Student: What surface does this antibody Fv cover on its target, NADH dehydrogenase [ubiquinone] 1 alpha subcomplex subunit 5?

Tutor: A mostly helical patch mixing charged and hydrophobic side chains. Every structure and binding verdict here is computed, not measured.

Student: The target sequence is: MAGLLKKTTGLVGLAVCETPHERLKILYTKILDVLGHIPKNAAYRKYTEQITNEKLSMVKAEPDVKKLEERLQGGQIEEVILQAENELSLARKMIQWKPWEPLVEEPPASQWKWPI

The starting heavy chain (HC) and light chain (LC) are: VH: QVQLTESGPGLVAPSQSLSITCTVSGFSLTSLSVHWVRQPPGKGLEWLVVILGGDITYYNSALKSRLSISKDNSKSQVFLKMNSLQTDDTAMYYCARGDLMDYWGQGTTLTVSS VL: DIELTQSPATLSVTPGDSVSLSCRASQSIDGYLHWYQQKSHESPRLLIKYASTLASGIPSRFSGSGSGTDFTLSINSVETEDFGMYFCQQDKNYPYTFGGGTKLEIK

The predicted pose of the binder on its target:
């Protein structure tokens, strides 16, 4: 019974997503494309590109939403979608900020990790 | 140093197929997407399709039944195919780099006429 | 599809004037709007990314503002090389869409 929809997420302001695999594929592929505009040697790009590719692979490989939630470890799939939306927003802001251009200090790798 | 160059047939008869190539340099097709955009003479810009680094594609829904896109990463080439051409497909066809479309080719003109 | 409406269609000005071009989205696109310039017989050139950030090599007389549905491109003291077409474009959702354009022409 892959894809059985729940009636609610149980979270305030977070509606059930009926097509989570398609939504996540769109979001992760857009994140990767935005990252392509960031220099290859930027720490943010290296870290985020690796994690995003891993998550995209899980979405492609796991058709069962419940098992996918377990693999991604980001809560309900709708929380995972929100995390991906926030990451896309951050990637686009990183292009505007260009923090790699003053190369005084790279962010710690864990700083860009969302709770999973 | 980033460059995109479109090449195509120029003139095609109605009902036939278009095949145009975007040749890129200065970036990798595995890192950045390529978009196709067309512009009919004297008119605005119409987004057609994107192919992303992982070969994932998204199409303009009005044209999806007639469009296909592919690429050869090792040759740095992206291929656009459009079937069942009509006279209103006459336009300049551009390819552009990445989600921002920050670099564009010079375009190639397609005229659909008998 | 997200529709972008640009106004005015044509804007006639004298060099040295300051101008504003409008782009309105049919639904919120947050700040995911870009501006392009296209001179006659040329390809589009990215001017402004993400509503307000100048693209590389663009003169500071260009600026952008807005979020949500209402966006503005401003040119402070128009120069002769600025005449041409200006398009807005959104990348919030596929399919990506362009506005119909504003022609900036000499009065």
């Amino acid at each position: 019974m892959a894809g059985l929809l729940k009636k609610t997420t149980g979270l305030v302001g977070l509606a059930v997503c009926e097509t989570p695999h398609e939504r996540l594929k769109i979001l992760y592929t857009k994140i990767l494309d935005v990252l392509g505009h960031i220099p290859k040697n930027a720490a943010y790009r290296k870290y985020t590109e690796q994690i995003t590719n891993e998550k995209l692979s899980m979405v492609k490989a796991e058709p069962d939403v419940k098992k996918l939630e377990e693999r991604l470890q980001g809560g309900q799939i709708e929380e995972v979608i929100l995390q991906a939306e926030n990451e896309l927003s951050l990637a686009r802001k990183m292009i505007q900020w260009k923090p790699w251009e003053p190369l005084v200090e790279e962010p710690p790798a864990s700083q860009w990790k969302w709770p999973i | 140093q980033v460059q995109l160059t479109e090449s195509g047939p120029g003139l095609v008869a109605p009902s036939q197929s278009l095949s145009i190539t975007c040749t890129v340099s200065g970036f990798s097709l595995t890192s950045l997407s390529v978009h196709w955009v067309r512009q009919p003479p004297g008119k605005g810009l119409e987004w057609l399709v994107v192919i992303l680094g992982g070969d994932i594609t998204y199409y303009n829904s009005a044209l999806k039944s007639r469009l296909s896109i592919s690429k050869d990463n090792s040759k740095s080439q992206v291929f656009l195919k459009m079937n069942s051409l009509q006279t209103d497909d006459t336009a300049m066809y551009y390819c552009a780099r990445g989600d921002l479309m920050d670099y564009w080719g010079q375009g190639t003109t397609l005229t659909v006429s008998s | 599809d997200i529709e972008l409406t640009q106004s005015p269609a044509t804007l006639s000005v004298t060099p040295g004037d300051s101008v504003s071009l409008s782009c309105r989205a049919s639904q919120s696109i947050d700040g995911y709007l870009h501006w392009y310039q296209q001179k006659s017989h040329e390809s589009p050139r990215l001017l402004i990314k993400y509503a307000s950030t100048l693209a590389s090599g663009i003169p500071s007389r260009f600026s952008g503002s807005g979020s949500g549905t209402d966006f503005t491109l401003s040119i402070n003291s128009v120069e002769t090389e600025d005449f041409g077409m200006y398009f807005c474009q959104q990348d919030k959702n596929y399919p990506y869409t362009f506005g119909g354009g504003t022609k900036l022409e000499i009065k």

Numbering is sequential along each chain. HC S33 hydrogen-bonds to target D33, and HC D102 grazes target H37. Are S33Y and D102Q together neutral for binding?

Tutor: No, they are predicted to be highly detrimental. The variant has no reliable pose. Tyrosine may not fit where serine does, though either mutation could be responsible.

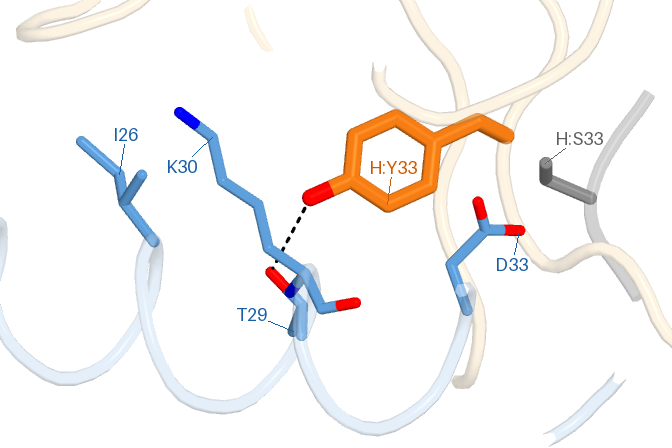
HC S33Y near target I26, T29, K30 and D33, with the old side chain gray, the new one orange and the target blue. Dashes in these pictures mark polar contacts in a single prediction; the text counts only contacts that most of the models share.

Student: HC D99 contacts target D33, V34 and H37, and both it and LC D91 form salt bridges with target R92. Would HC D99Y with LC D91E bind more strongly or weakly?

Tutor: More weakly, by prediction. LC E91 pairs with target K30 and R92, while HC Y99 lies against V34 and H37 but loses the R92 bridge and a backbone bond to H37. HC L100 also stops packing against H37. Crowding by the ring is one possible cause.

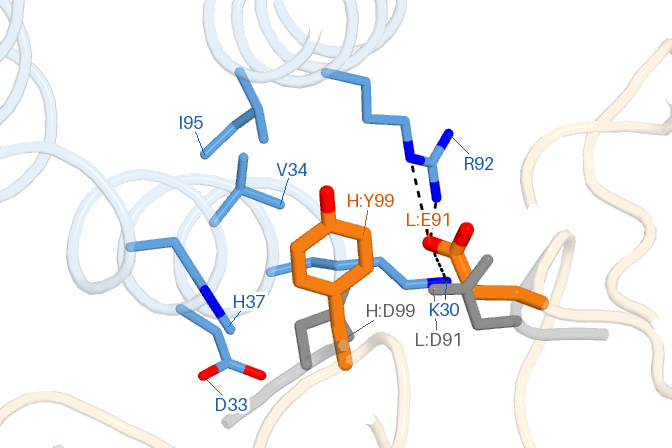
HC D99Y and LC D91E with target K30, D33, V34, H37, R92 and I95.

Student: LC T53, in CDR-L2, just brushes target Q96. Before I order T53R, does it hurt?

Tutor: Yes, predicted binding suffers. Arginine rests against Q96 without finding a salt bridge, and HC L100 loses its packing on target H37. Extra positive charge may be unwelcome near target K98.

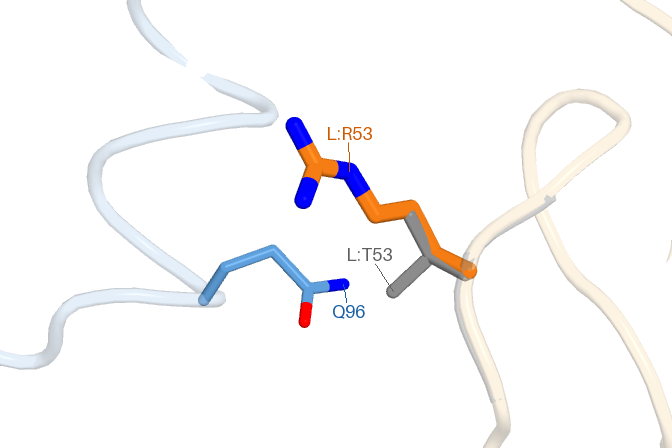
LC T53R beside target Q96, with the old binder laid onto the new pose.

Student: HC L32, in CDR-H1, sits against target G36 and H37. Does L32H bind more or less avidly?

Tutor: Much less avidly, in the model. Histidine hydrogen-bonds to the G36 backbone but gives up H37. Leucine's nonpolar fit seems worth more than that bond.

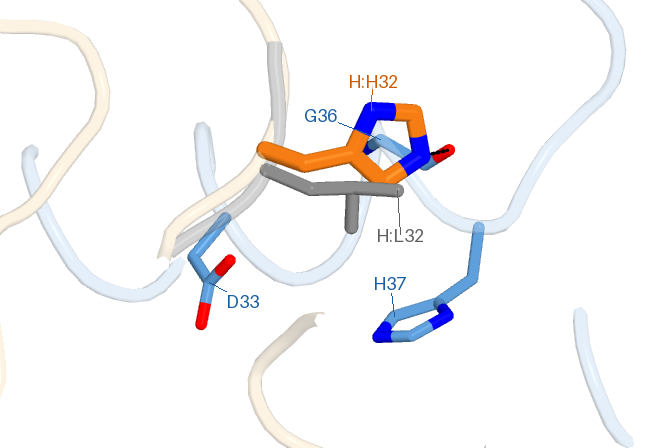
HC L32H with target D33, G36 and H37.

Student: In CDR-H2, HC L52 lies on target T29 and D33, while HC G54 has no steady partner. Tell me plainly, do L52F and G54D help or harm?

Tutor: They are predicted to help, and this becomes the working design. HC F52 covers the same two residues, and HC D54 forms a salt bridge with target K60. The broader ring or the charge pair could explain the gain.

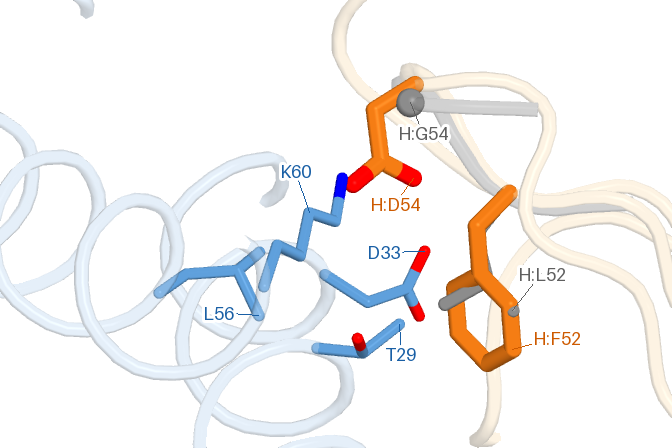
HC L52F and G54D with target T29, D33, L56 and K60.

Student: HC D99, in CDR-H3, now pairs with target K30 and makes a backbone bond to target D33, close to its negative charge. Does D99A hold the target more firmly?

Tutor: Yes, more firmly by prediction, so it joins the working design. Alanine nestles against D33 and V34, with backbone bonds to D33 and H37, and HC L100 settles onto target H37 and I95. Removing the repulsion without adding bulk probably outweighs the lost salt bridge.

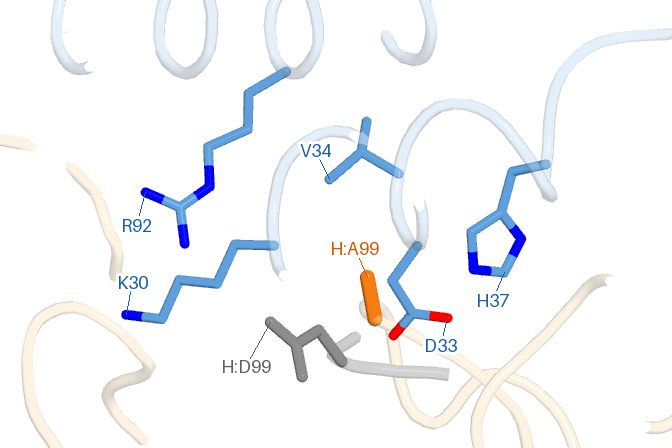
HC D99A with target K30, D33, V34, H37 and R92.

Student: HC L32 still touches target G36 and H37, and HC R97 skims H37. Is L32Y with R97K neutral?

Tutor: No, it is predicted to be detrimental. HC Y32 keeps only G36, and HC K97 has no steady contact. The lost H37 packing echoes L32H, although the lysine may share the blame.

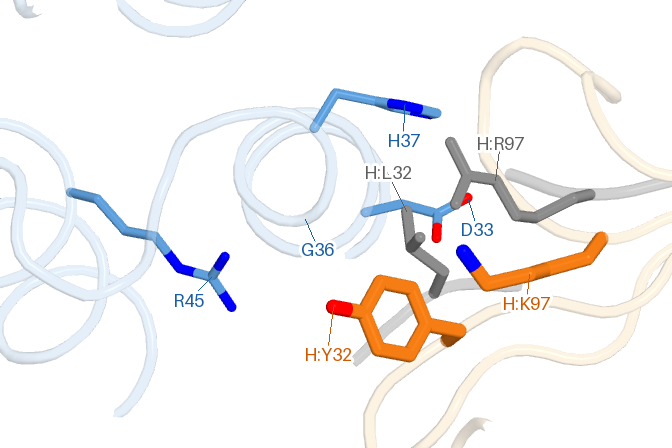
HC L32Y and R97K with target D33, G36, H37 and R45.

Student: HC D54 pairs with target K60, LC G31 has no stable contact, and LC Y94 rests on target I26 and K30. Stronger or weaker with HC D54L, LC G31E and LC Y94L?

Tutor: Stronger, as modelled, and all three enter the working design. HC L54 only grazes target L32, N53 and L56, LC E31 finds no partner, and LC L94 keeps K30. HC Y58 gains a hydrogen bond to target E22. The K60 bridge appears dispensable, but no single mutation can take the credit.

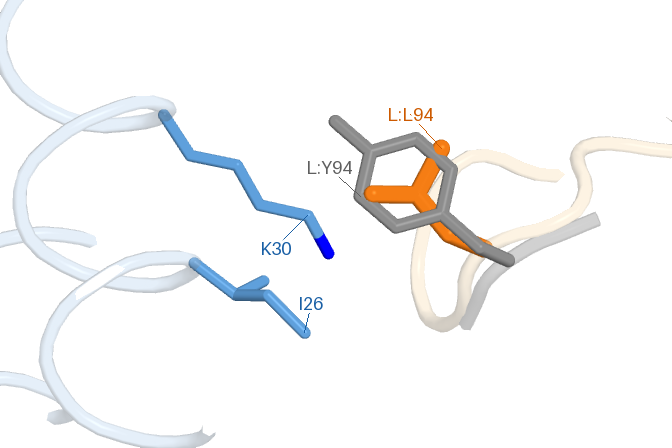
LC Y94L with target I26 and K30.

Student: HC F52 covers target T29 and D33, and LC E31 remains unpaired. Before I order HC F52L with LC E31D, do they hurt?

Tutor: Yes, predicted binding suffers badly. Leucine retains only T29, and LC L94 and Y96 come off target K30. Since LC D31 also lacks a steady contact, the missing ring is the likelier cause.

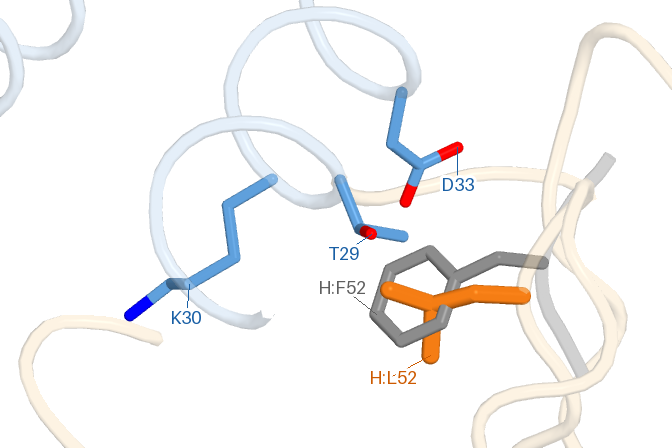
HC F52L with target T29, K30 and D33.

Student: HC L100 lies against target H37 and I95. Is L100V more or less avid?

Tutor: About equally avid in the prediction, so leucine stays. Valine scarcely reaches either residue, suggesting that close packing here matters little.

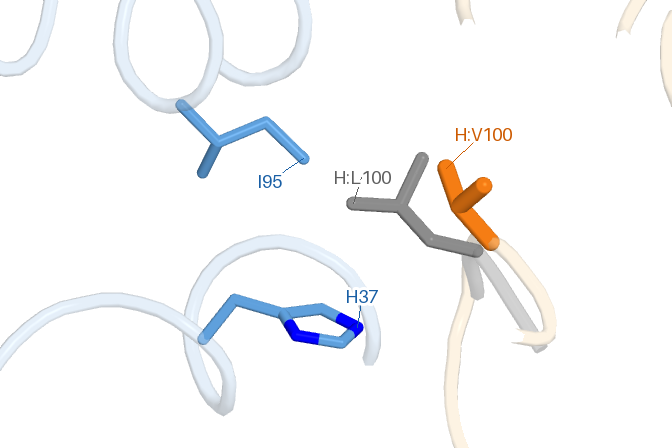
HC L100V with target H37 and I95.

Student: And does L100F, at that same H37 and I95 contact, help or harm?

Tutor: Neither, really, as computed, and leucine stays again. Phenylalanine touches both, so this site seems to tolerate hydrophobic side chains of several sizes.

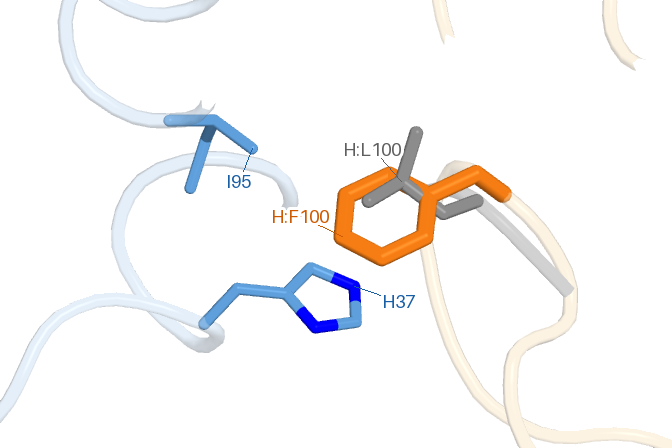
HC L100F with target H37 and I95.

Student: HC S33 bonds to target D33 through both side chain and backbone. Does S33I alone give a firmer hold?

Tutor: No, the predicted hold is far less firm, and no trustworthy pose emerges. Isoleucine removes the hydroxyl and adds bulk. Together with the S33Y variant, this suggests a need for a small hydrogen-bond donor.

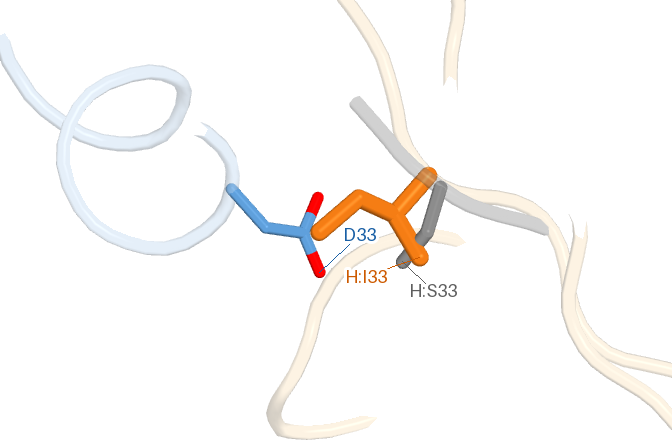
HC S33I beside target D33, with the variant laid onto the earlier design's pose.

Student: Back to HC F52, on target T29 and D33. Is F52V neutral?

Tutor: No, the prediction is detrimental. Valine still touches both, but HC I56 leaves target K25 and HC Y58 loses its bond to target E22. The ring may help seat the whole loop, which would also fit the leucine variants.

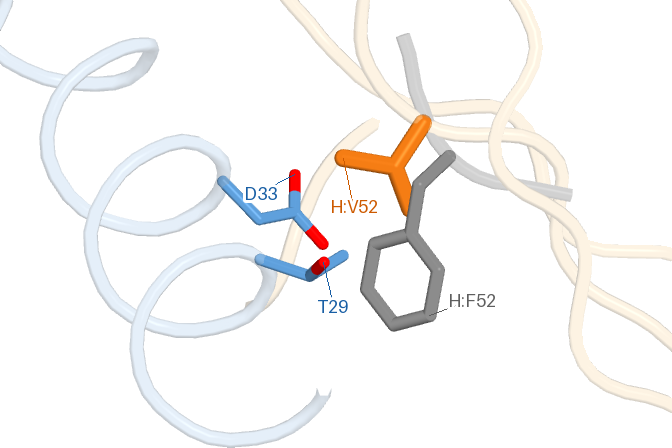
HC F52V with target T29 and D33.

Student: HC S31 lightly brushes target L32, D33, G36, K40 and R45, while LC E31 has no partner. Stronger or weaker with HC S31Q and LC E31Q?

Tutor: Neither; predicted binding is comparable, and the working design stands. HC Q31 leans on K40 and hydrogen-bonds to R45, while LC Q31 stays unengaged. The new contacts bring no evident gain, perhaps because they are exposed to water.

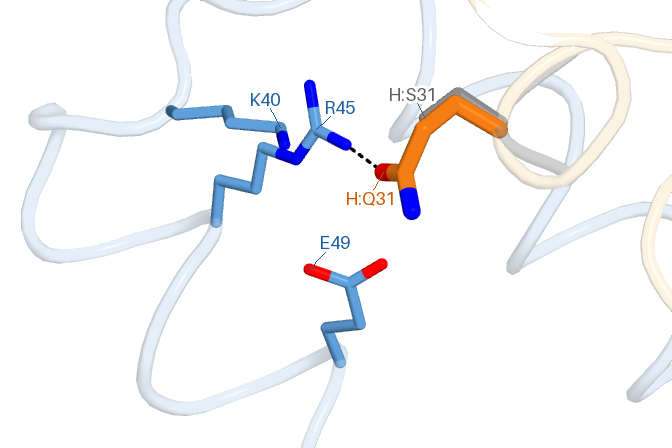
HC S31Q with target K40, R45 and E49.

Student: HC Y58 bonds to target E22 and rests on I26, HC D102 grazes target H37, and LC T53 now bonds to target Q96. Before I order HC Y58F, HC D102T and LC T53I, do they hurt?

Tutor: Yes, predicted binding drops sharply. HC F58 and LC I53 keep their packing but lose their hydrogen bonds, and HC T102 has no steady contact. The two missing hydroxyls are plausible causes, though neither is tested alone.

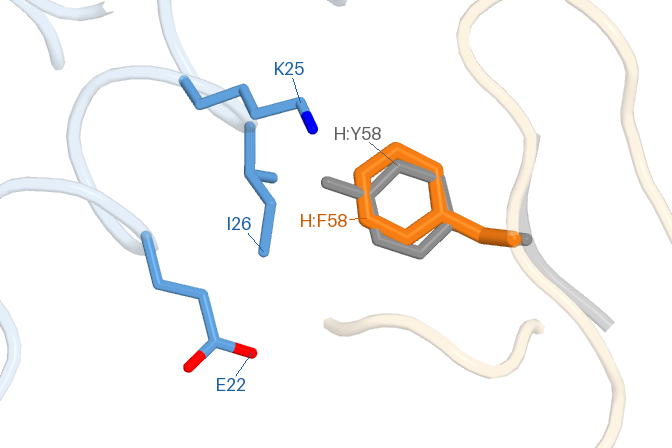
HC Y58F with target E22, K25 and I26.

Student: Which design comes out best overall?

Tutor: The one carrying HC L52F, G54L and D99A with LC G31E and Y94L. It is predicted to bind far better than the start, with a confidently modelled interface.

Its sequences are: VH: QVQLTESGPGLVAPSQSLSITCTVSGFSLTSLSVHWVRQPPGKGLEWLVVIFGLDITYYNSALKSRLSISKDNSKSQVFLKMNSLQTDDTAMYYCARGALMDYWGQGTTLTVSS VL: DIELTQSPATLSVTPGDSVSLSCRASQSIDEYLHWYQQKSHESPRLLIKYASTLASGIPSRFSGSGSGTDFTLSINSVETEDFGMYFCQQDKNLPYTFGGGTKLEIK

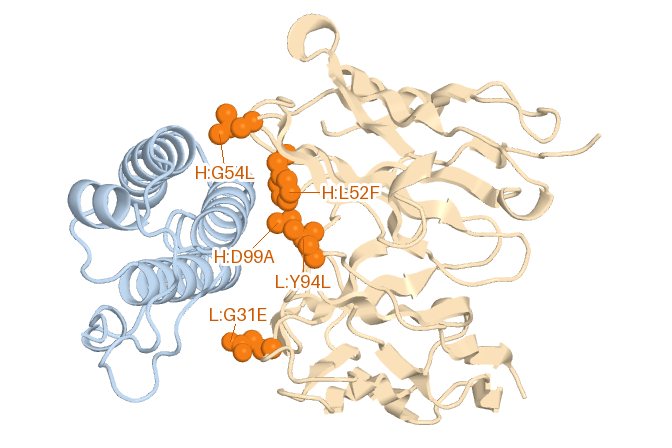
The whole final complex, with the target pale blue, the binder pale orange and the side chains that differ from the start as orange spheres.

Student: So what does this target want from a binder?

Tutor: The predictions favor a close fit around target D33: serine at HC 33 to bond with it, phenylalanine at HC 52 to cover it and T29, and small, uncharged alanine at HC 99. They favor leucine at HC 32 against target G36 and H37 and, less certainly, hydroxyls at HC Y58 and LC T53 for target E22 and Q96.

The best model also holds target R92 with LC D91, Y32 and Y50, and target K30 with LC K92, L94 and Y96. HC 100 accepts valine, leucine or phenylalanine.

The predictions argue against bulk at HC 33, rings at HC 32, smaller side chains at HC 52, an acid at HC 99 and arginine at LC 53.